Student: The target is the bacterial small ribosomal subunit protein bS20: MANHKSAIKRNRQNTKRRERNRVIKTSVRTAIKKARTAIANGDSNTEQLVKDAEVLLAKAARKGVFHQNNASRKLSRLTSQASAAAK

The starting nanobody, numbered sequentially along its chain, is: EVQLAESGGGLVEPGGSLRLSCAASGRTSSIYPMGWGRQAPGKQRELVATILGSGATDYVDSVKGRFTISRDNAKNTVYLQMNSLKPEDTAVYYCNAVYEGRGDDLELSWGQGTQVTVSS

Predicted starting complex, target first:
């Protein structure tokens, strides 16, 4: 008979991983959204919000929450938006 | 490792208010976002509020204008002020923190939860 208890444990670990990834993705999306809004409005905290988004996105990509190519694109787009608004 | 302890739950009438607290301990200097989730009976846990290291916040639509997340970095504590409570807010409320574990891993901790019951 298959090891039923091991299968239950693996399923719980997979569920925890999926929830963790969802929370991290949500946090990254919030950070990017707030940074983009600050860029558009010229808010005084723009630099900090952009930095928080860059740091969190880079760490999430290293953890495998985002594909590295997608993370590189998100960072490049955010940096370009910040540069354009500053000029 | 980060440990989270929630408090402030209870029984309250519709229209009432509660303030939840969540104290973080352990490697608190490595914490990035913190937030709150909730789980009603028979439902999946949903994210309610997020606060970033910058102080930026976000909320699920159903609580916007009624709930306020804040943090006190000196105490490593995050709060959820819950106003104009409705019966549908009844749930176990869980604090969460995303933090950098050993190496370059991001980890997520949840607290044990605090019950909020809104009933007439």
């Amino acid at each position: 008979m298959a090891n039923h208890k091991s299968a239950i444990k693996r399923n719980r670990q997979n569920t925890k991983r999926r929830e963790r990834n969802r929370v991290i993705k949500t946090s990254v999306r919030t950070a990017i959204k707030k940074a983009r809004t600050a860029i558009a409005n010229g808010d005084s905290n723009t630099e900090q919000l952009v930095k928080d988004a860059e740091v969190l996105l880079a760490k999430a990509a290293r953890k495998g929450v985002f594909h590295q190519n997608n993370a590189s694109r998100k960072l490049s787009r955010l940096t370009s938006q910040a540069s354009a608004a500053a000029k | 490792e980060v440990q989270l302890a929630e408090s402030g739950g209870g029984l309250v009438e519709p229209g009432g208010s509660l303030r939840l607290s969540c104290a973080a301990s352990g490697r608190t200097s490595s914490i990035y976002p913190m937030g709150w989730g909730r789980q009603a009976p028979g439902k999946q846990r949903e994210l309610v509020a997020t606060i970033l290291g910058s102080g930026a916040t976000d909320y699920v639509d159903s609580v916007k204008g009624r709930f306020t997340i804040s943090r006190d970095n000196a105490k490593n504590t995050v709060y959820l002020q819950m106003n104009s409570l409705k019966p549908e807010d009844t749930a176990v409320y869980y604090c969460n923190a995303v933090y950098e574990g050993r190496g370059d891993d991001l980890e997520l901790s949840w607290g044990q939860g605090t019950q909020v019951t809104v009933s007439s």

Tutor: All the structures and binding effects here are model predictions, not experimental findings.

Student: Can you tell me whether alanine in place of the binder's Tyr32, with aspartate in place of Leu106, improves or worsens binding?

Tutor: It is predicted to worsen it greatly. Tyr32 in CDR1 rests against the target's Lys59, and Leu106 in CDR3 against its Ile24 and Lys59. With both replaced, no reliable binding pose emerges. Losing the ring or burying a charge beside Ile24 could be responsible. The start remains our working design.

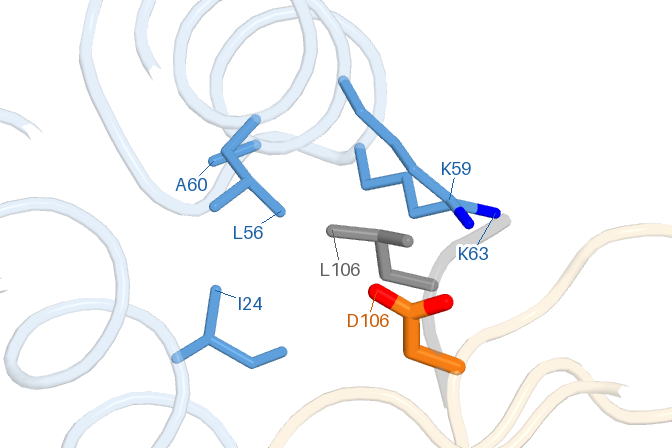
Aspartate in place of Leu106 near target Ile24 and Lys59, with the old side chain gray, the new one orange and target residues blue. Throughout, dashed lines are the polar contacts of just the one model drawn; the discussion ignores those that don't recur across predictions.

Student: Say whether phenylalanine in place of Leu52, with glycine in place of Thr57, raises binding.

Tutor: It doesn't; predicted binding is flat, so neither stays. In CDR2, Phe52 keeps leucine's contacts with target Thr30 and Ala31 and also reaches Ser27 and Leu56. Gly57 preserves the backbone hydrogen bond to target Lys34. However, the binder's Asp58 loses its bonds to target Thr30 and Lys33, perhaps cancelling the gain.

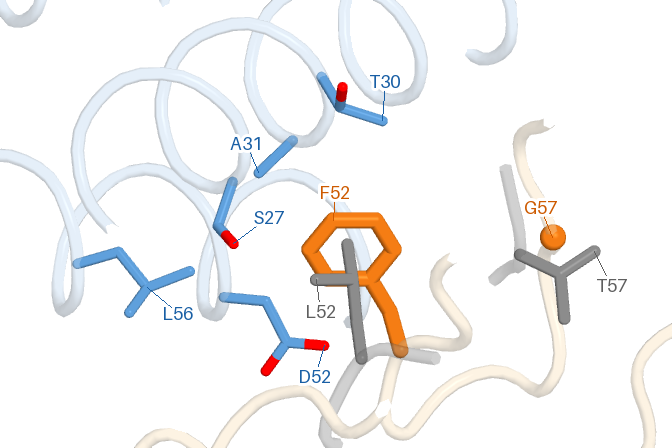
Phenylalanine in place of Leu52 and glycine in place of Thr57, with target Ser27, Thr30, Ala31 and Leu56.

Student: Explain what tyrosine in place of Asp104 and phenylalanine in place of Leu106 do to binding.

Tutor: They impair predicted binding and are dropped. Phe106 extends its packing to target Ala60 and Lys63, but Tyr104 exchanges a salt bridge with target Arg62 for a backbone hydrogen bond to Lys63. The lost charge pair may outweigh the extra packing.

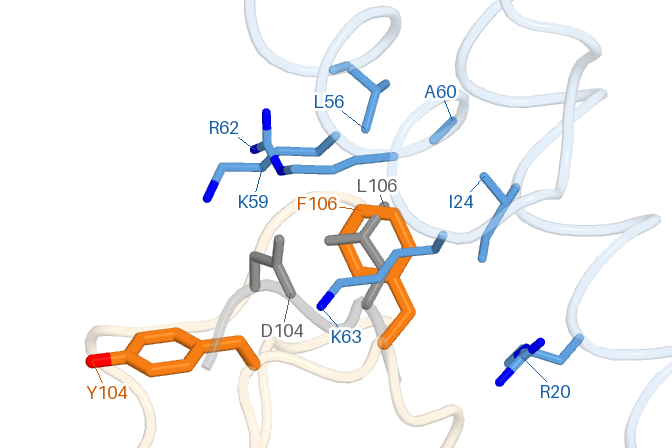
Tyrosine in place of Asp104 and phenylalanine in place of Leu106, with target Ile24, Arg62 and Lys63.

Student: Is binding better or worse with asparagine in place of Asp104 and glutamate in place of Leu108?

Tutor: Worse in the prediction, so neither stays. Neutral Asn104 only grazes target Arg62. Leu108 lies against target Arg20 and Val23, whereas glutamate hydrogen-bonds to the backbone of Val23 and Ile24. The binder's framework Trp110 also loses its hold on target Glu19, so the new bonds seem poor compensation.

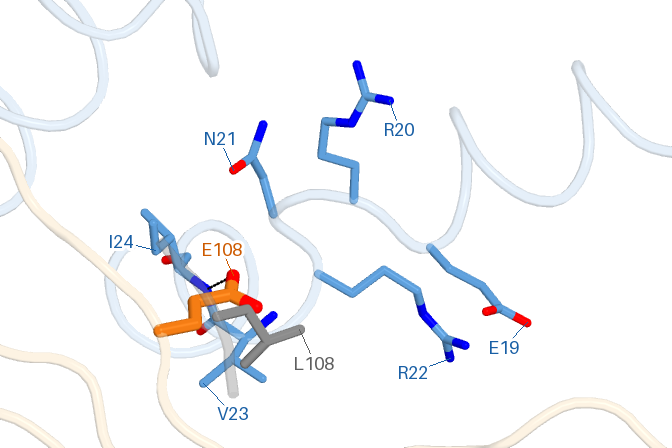
Glutamate in place of Leu108, with target Glu19, Arg20, Val23 and Ile24.

Student: Does asparagine in place of Pro33, with arginine in place of Leu108, raise binding?

Tutor: No, it lowers predicted binding sharply, leaving no dependable pose, and we discard both. Pro33 sits against target Ser27 and Leu56, so two nonpolar contacts turn polar together. Arginine might also be repelled by target Arg20.

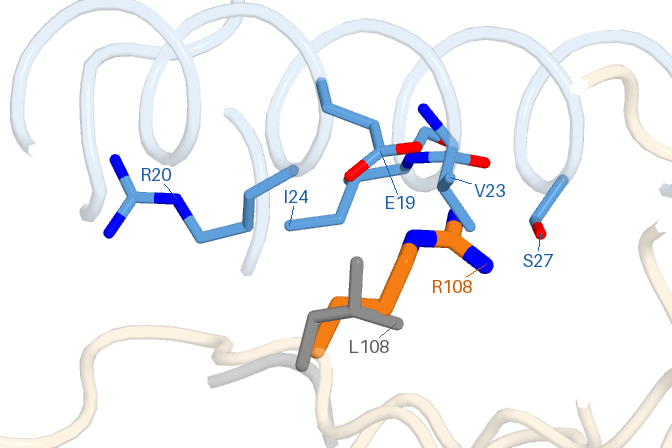
Arginine in place of Leu108, laid onto the earlier design's pose near target Arg20 and Val23.

Student: Explain the effect of glutamine in place of Leu52, arginine in place of Ser54, tyrosine in place of Glu100 and alanine in place of Leu106.

Tutor: They severely impair predicted binding and are rejected. No convincing pose remains. In the working design, Ser54 hydrogen-bonds to target Asp52, Glu100 pairs with target Lys59, and both leucines provide packing. With all of these disturbed, no single replacement can be blamed.

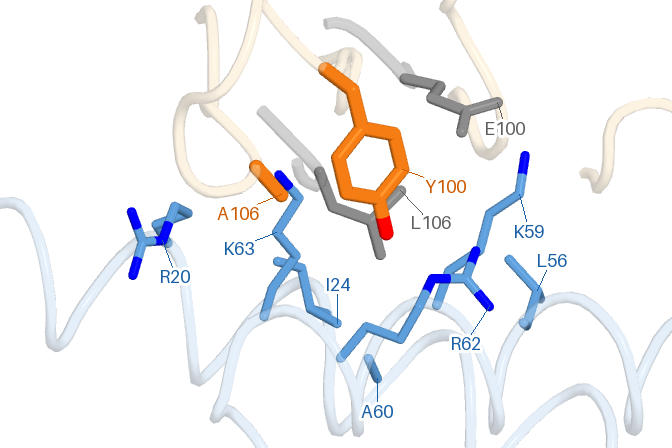
Alanine in place of Leu106 and tyrosine in place of Glu100, with target Ile24, Lys59 and Lys63.

Student: Can you tell me how binding changes with aspartate in place of Tyr32, valine in place of both Pro33 and Asp105, and phenylalanine in place of Leu106?

Tutor: It looks neutral in the prediction, so the working design stands. Asp32 forms a salt bridge with target Lys59, and Phe106 spreads across a patch including Ile24, Ala60 and Val65. Meanwhile Val33 loses target Leu56, and Val105 gives up the salt bridge to Lys63. Gains and losses apparently balance.

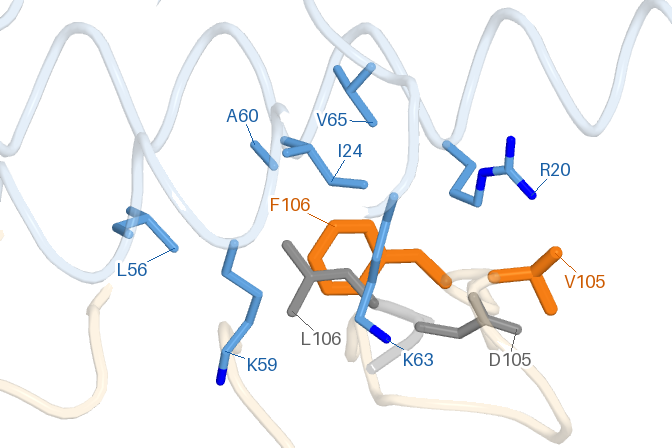
Phenylalanine in place of Leu106 and valine in place of Asp105, with target Ile24, Ala60, Lys63 and Val65.

Student: Say whether binding rises with tyrosine in place of Gly53, isoleucine in place of Val98, threonine in place of Asp105 and aspartate in place of Glu107.

Tutor: It does in the prediction, and this becomes the working design. The larger Ile98 touches target Val23 as well as Ile24. Thr105 rests on target Arg62 and Lys63, and the binder's Asp104 gains a salt bridge to Lys59 and a backbone hydrogen bond to Arg62. That may offset the salt bridges to Lys63 lost at 105 and 107. Tyr53 makes no lasting contact, and the credit cannot be divided.

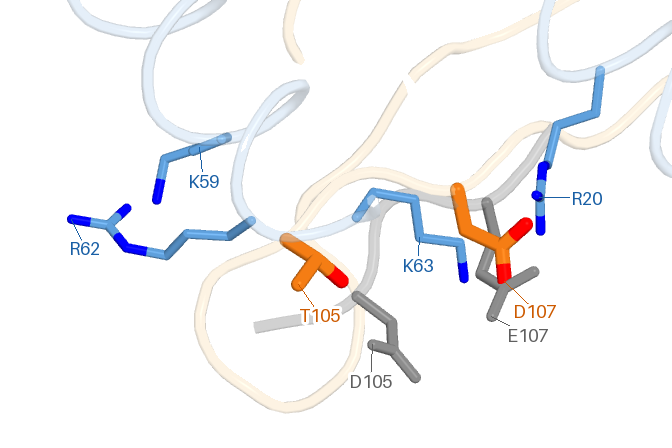
Threonine in place of Asp105 and aspartate in place of Glu107, with target Arg62 and Lys63.

Student: Explain the effect of glutamine in place of Thr57, valine in place of Asp58, glutamate in place of Asp104 and threonine in place of Leu108.

Tutor: They impair predicted binding, so none stays. Gln57 keeps its backbone bond, and Thr108 still meets target Arg20 and Val23. But Val58 cannot bond with target Thr30 or Lys33, and Glu104 retains only the salt bridge to Arg62. Those polar losses are plausible causes.

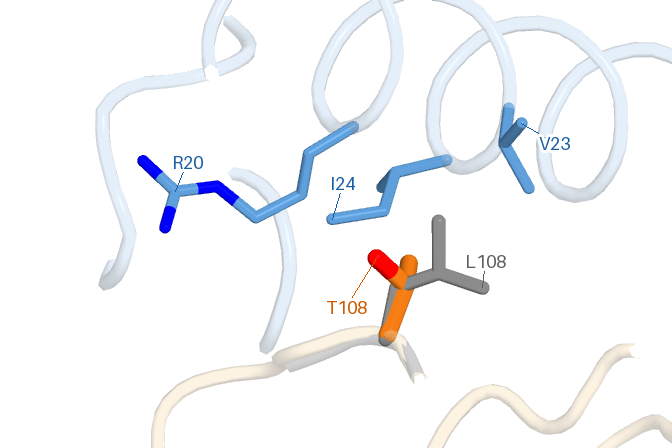
Threonine in place of Leu108, with target Arg20, Val23 and Ile24.

Student: Do asparagine in place of Asp58, valine in place of Ile98, glutamate in place of Asp104 and serine in place of Thr105 improve or worsen binding?

Tutor: They worsen it in the model and are dropped. Each conservative replacement sheds something: Asn58 the bonds to target Thr30 and Lys33, Val98 the contact with Val23, and Ser105 the contact with Arg62. Glu104 hardly reaches target Lys59 or Arg62, suggesting that length matters there as well as charge.

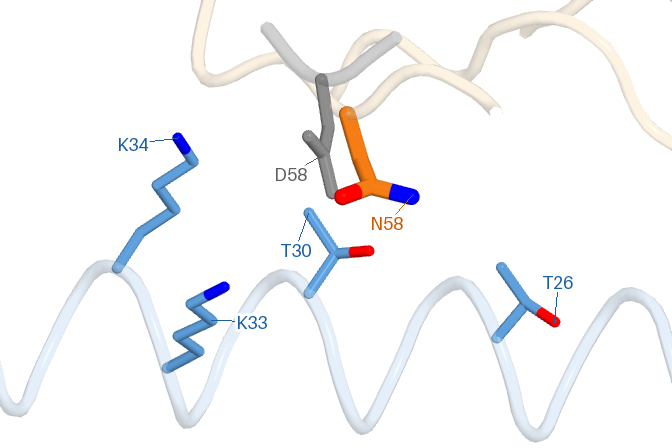
Asparagine in place of Asp58, with target Thr30, Lys33 and Lys34.

Student: Say whether glutamate in place of Asp58, with methionine in place of Leu108, raises binding.

Tutor: It doesn't; computed binding is about level, and neither is kept. Glu58 loses the hydrogen bond to target Thr30 but pairs with both Lys33 and Lys34. Methionine, another flexible nonpolar residue, reproduces leucine's contacts with target Arg20 and Val23.

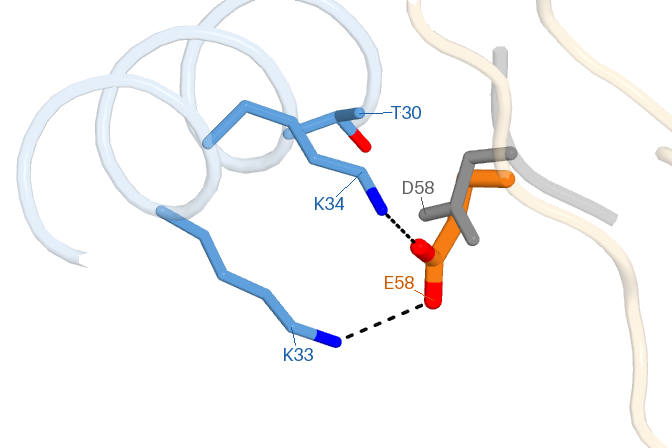
Glutamate in place of Asp58, with target Thr30, Lys33 and Lys34.

Student: Explain the effect of asparagine in place of Tyr53, serine in place of Ala56, glutamate in place of Gly103 and lysine in place of Leu108.

Tutor: Predicted binding is badly impaired, with no trustworthy pose, so all are discarded. Of the original residues, only Leu108 makes substantial contact. As with arginine, a positive charge beside target Arg20 is suspect, though losing glycine could also distort the loop.

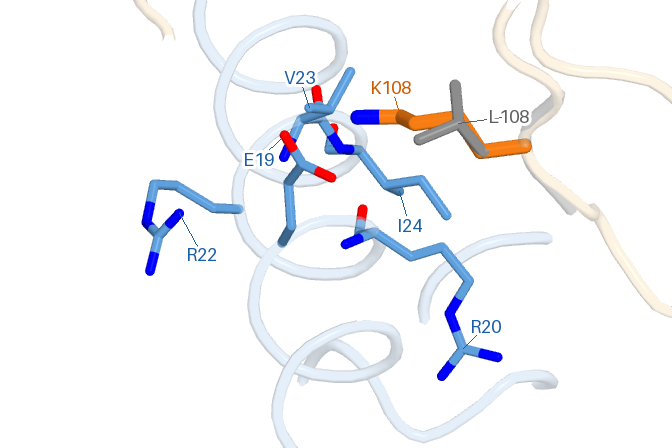
Lysine in place of Leu108, laid onto the earlier design's pose near target Arg20 and Val23.

Student: Can you tell me whether alanine in place of Pro33, with valine in place of Leu106, improves or worsens binding?

Tutor: It improves predicted binding, and both enter the working design. Ala33 merely brushes target Ser27 and leaves Leu56. Val106 also leaves target Leu56 but keeps Ile24, Lys59 and Ala60, while the binder's Asp107 gains a salt bridge to Lys63. That bridge may help, but the contacts don't fully explain the gain.

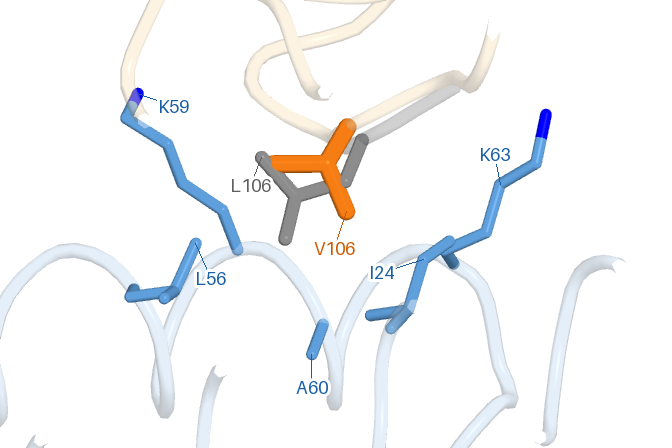
Valine in place of Leu106, with target Ile24, Leu56, Lys59 and Ala60.

Student: Does glutamate in place of Arg102, with leucine in place of Val106, raise binding?

Tutor: No, predicted binding is flat, so we keep Arg102 and Val106. Neither residue at 102 touches the target consistently. Leu106 regains target Leu56 without evident benefit, suggesting that valine and leucine serve similarly.

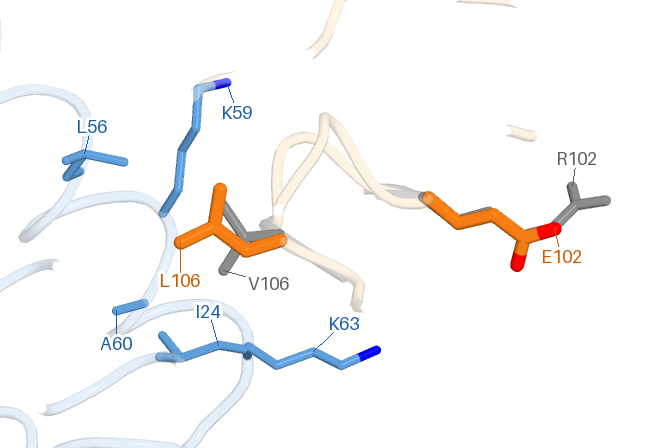
Leucine in place of Val106 and glutamate in place of Arg102, with target Ile24, Leu56 and Lys59.

Student: Explain what serine in place of Asp58 and proline in place of Asn96 do to binding.

Tutor: They leave predicted binding essentially unchanged and aren't adopted. Asp58 has no salt bridge in the current working design, and serine preserves its hydrogen bond and packing with target Thr30. Asn96 only skims target Val23, so proline has little contact to lose.

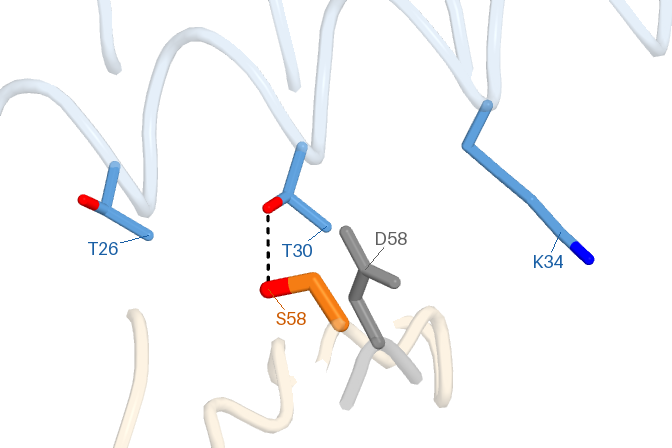
Serine in place of Asp58, with target Thr26, Thr30 and Lys34.

Student: Is binding better or worse with glutamate in place of Tyr32 and phenylalanine in place of Leu52?

Tutor: Better in the prediction, making this the working design. Glu32 keeps tyrosine's packing against target Val55, Leu56 and Lys59. Leu52 by now touches only target Ala31, while the broader ring also covers Ser27, Thr30 and Leu56. The binder's Asp58 gains a salt bridge to target Lys34. Fuller packing probably helps, although phenylalanine brought no net gain alongside Gly57.

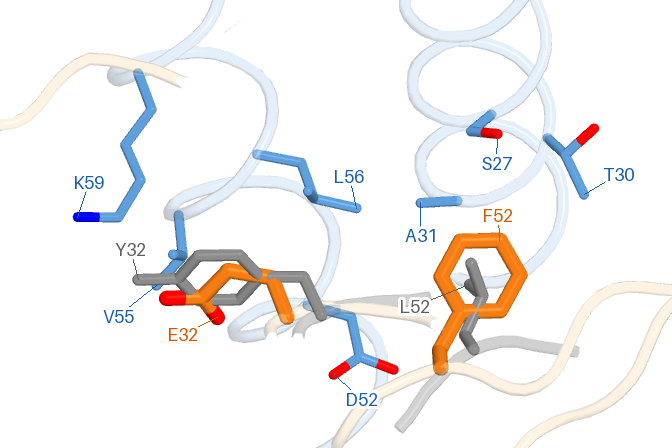
Phenylalanine in place of Leu52 and glutamate in place of Tyr32, with target Ser27, Thr30, Leu56 and Lys59.

Student: Say whether isoleucine in place of Asp58, with tyrosine in place of Asp104, raises binding.

Tutor: It doesn't; predicted binding falls steeply, and both are rejected. Ile58 adds contact with target Ala31, and Tyr104 keeps the backbone bond to Arg62. But their salt bridges to target Lys34, Lys59 and Arg62 disappear, and a new one from the binder's Glu32 to Lys59 seemingly cannot compensate.

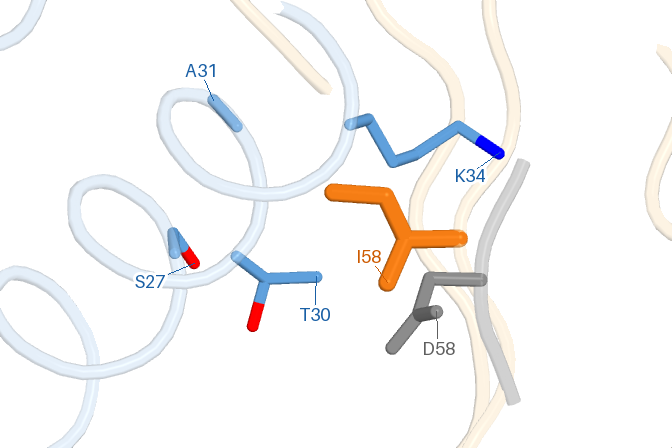
Isoleucine in place of Asp58, with target Thr30, Ala31 and Lys34.

Student: Explain what methionine in place of Phe52 and isoleucine in place of Ser54 do to binding.

Tutor: They impair predicted binding, so neither stays. Of the ring's contacts, Met52 retains only target Ser27. Ile54 lies against target Leu49 and Asp52 but loses serine's hydrogen bonds to that aspartate. Either loss could matter.

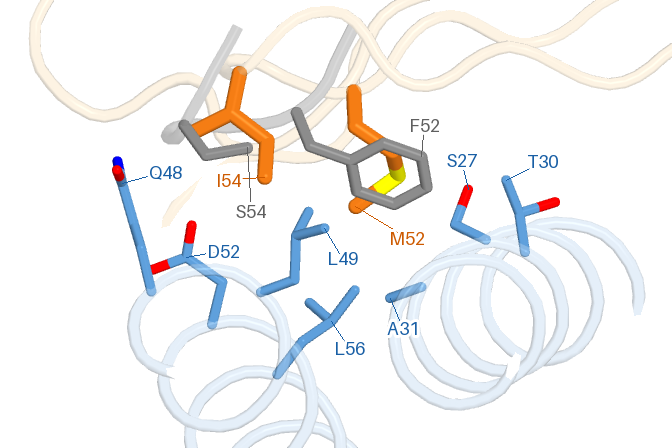
Methionine in place of Phe52 and isoleucine in place of Ser54, with target Ser27, Leu49 and Asp52.

Student: Which design is best overall?

Tutor: The working design, carrying Glu32, Ala33, Phe52, Tyr53, Ile98, Thr105, Val106 and Asp107, is predicted to bind far better than the start: EVQLAESGGGLVEPGGSLRLSCAASGRTSSIEAMGWGRQAPGKQRELVATIFYSGATDYVDSVKGRFTISRDNAKNTVYLQMNSLKPEDTAVYYCNAIYEGRGDTVDLSWGQGTQVTVSS

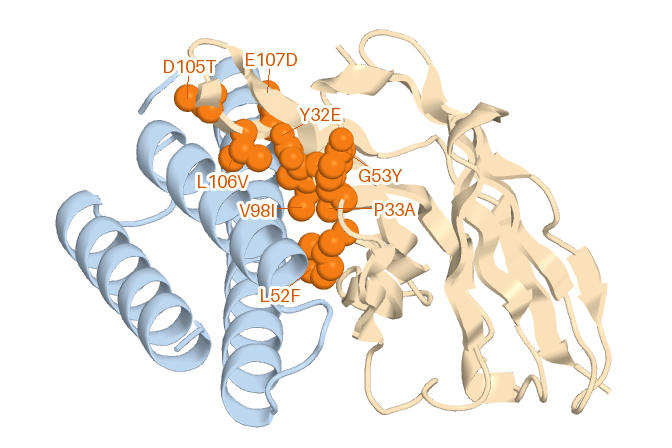
The whole final complex, with the target pale blue, the binder pale orange and side chains that differ from the start as orange spheres.

Student: What does this target want from a binder?

Tutor: The predictions favor nonpolar packing along its helices, with acidic side chains meeting its lysines and arginines. On the binder, that means valine or leucine at 106 against target Ile24, leucine or methionine at 108 against Val23, and phenylalanine at 52 over Ser27, Thr30, Ala31 and Leu56. Aspartate is favored at 104, between target Lys59 and Arg62, since every design replacing it fares worse. Position 58 accepts aspartate, glutamate or serine near target Thr30 and Lys34.

The modelled interface also relies on Ser54 bonding to target Asp52, Glu100 pairing with Lys59, Asp107 pairing with Lys63, and Glu32 lying along Val55, Leu56 and Lys59. Framework Arg45, Leu47 and Trp110 cover the stretch around target Glu19 and Val23.

The predictions argue against charge at 108, aspartate or alanine at 106, nonpolar residues at 58, and losing the hydroxyl at 54. Because replacements always come in groups, each of these preferences is an inference.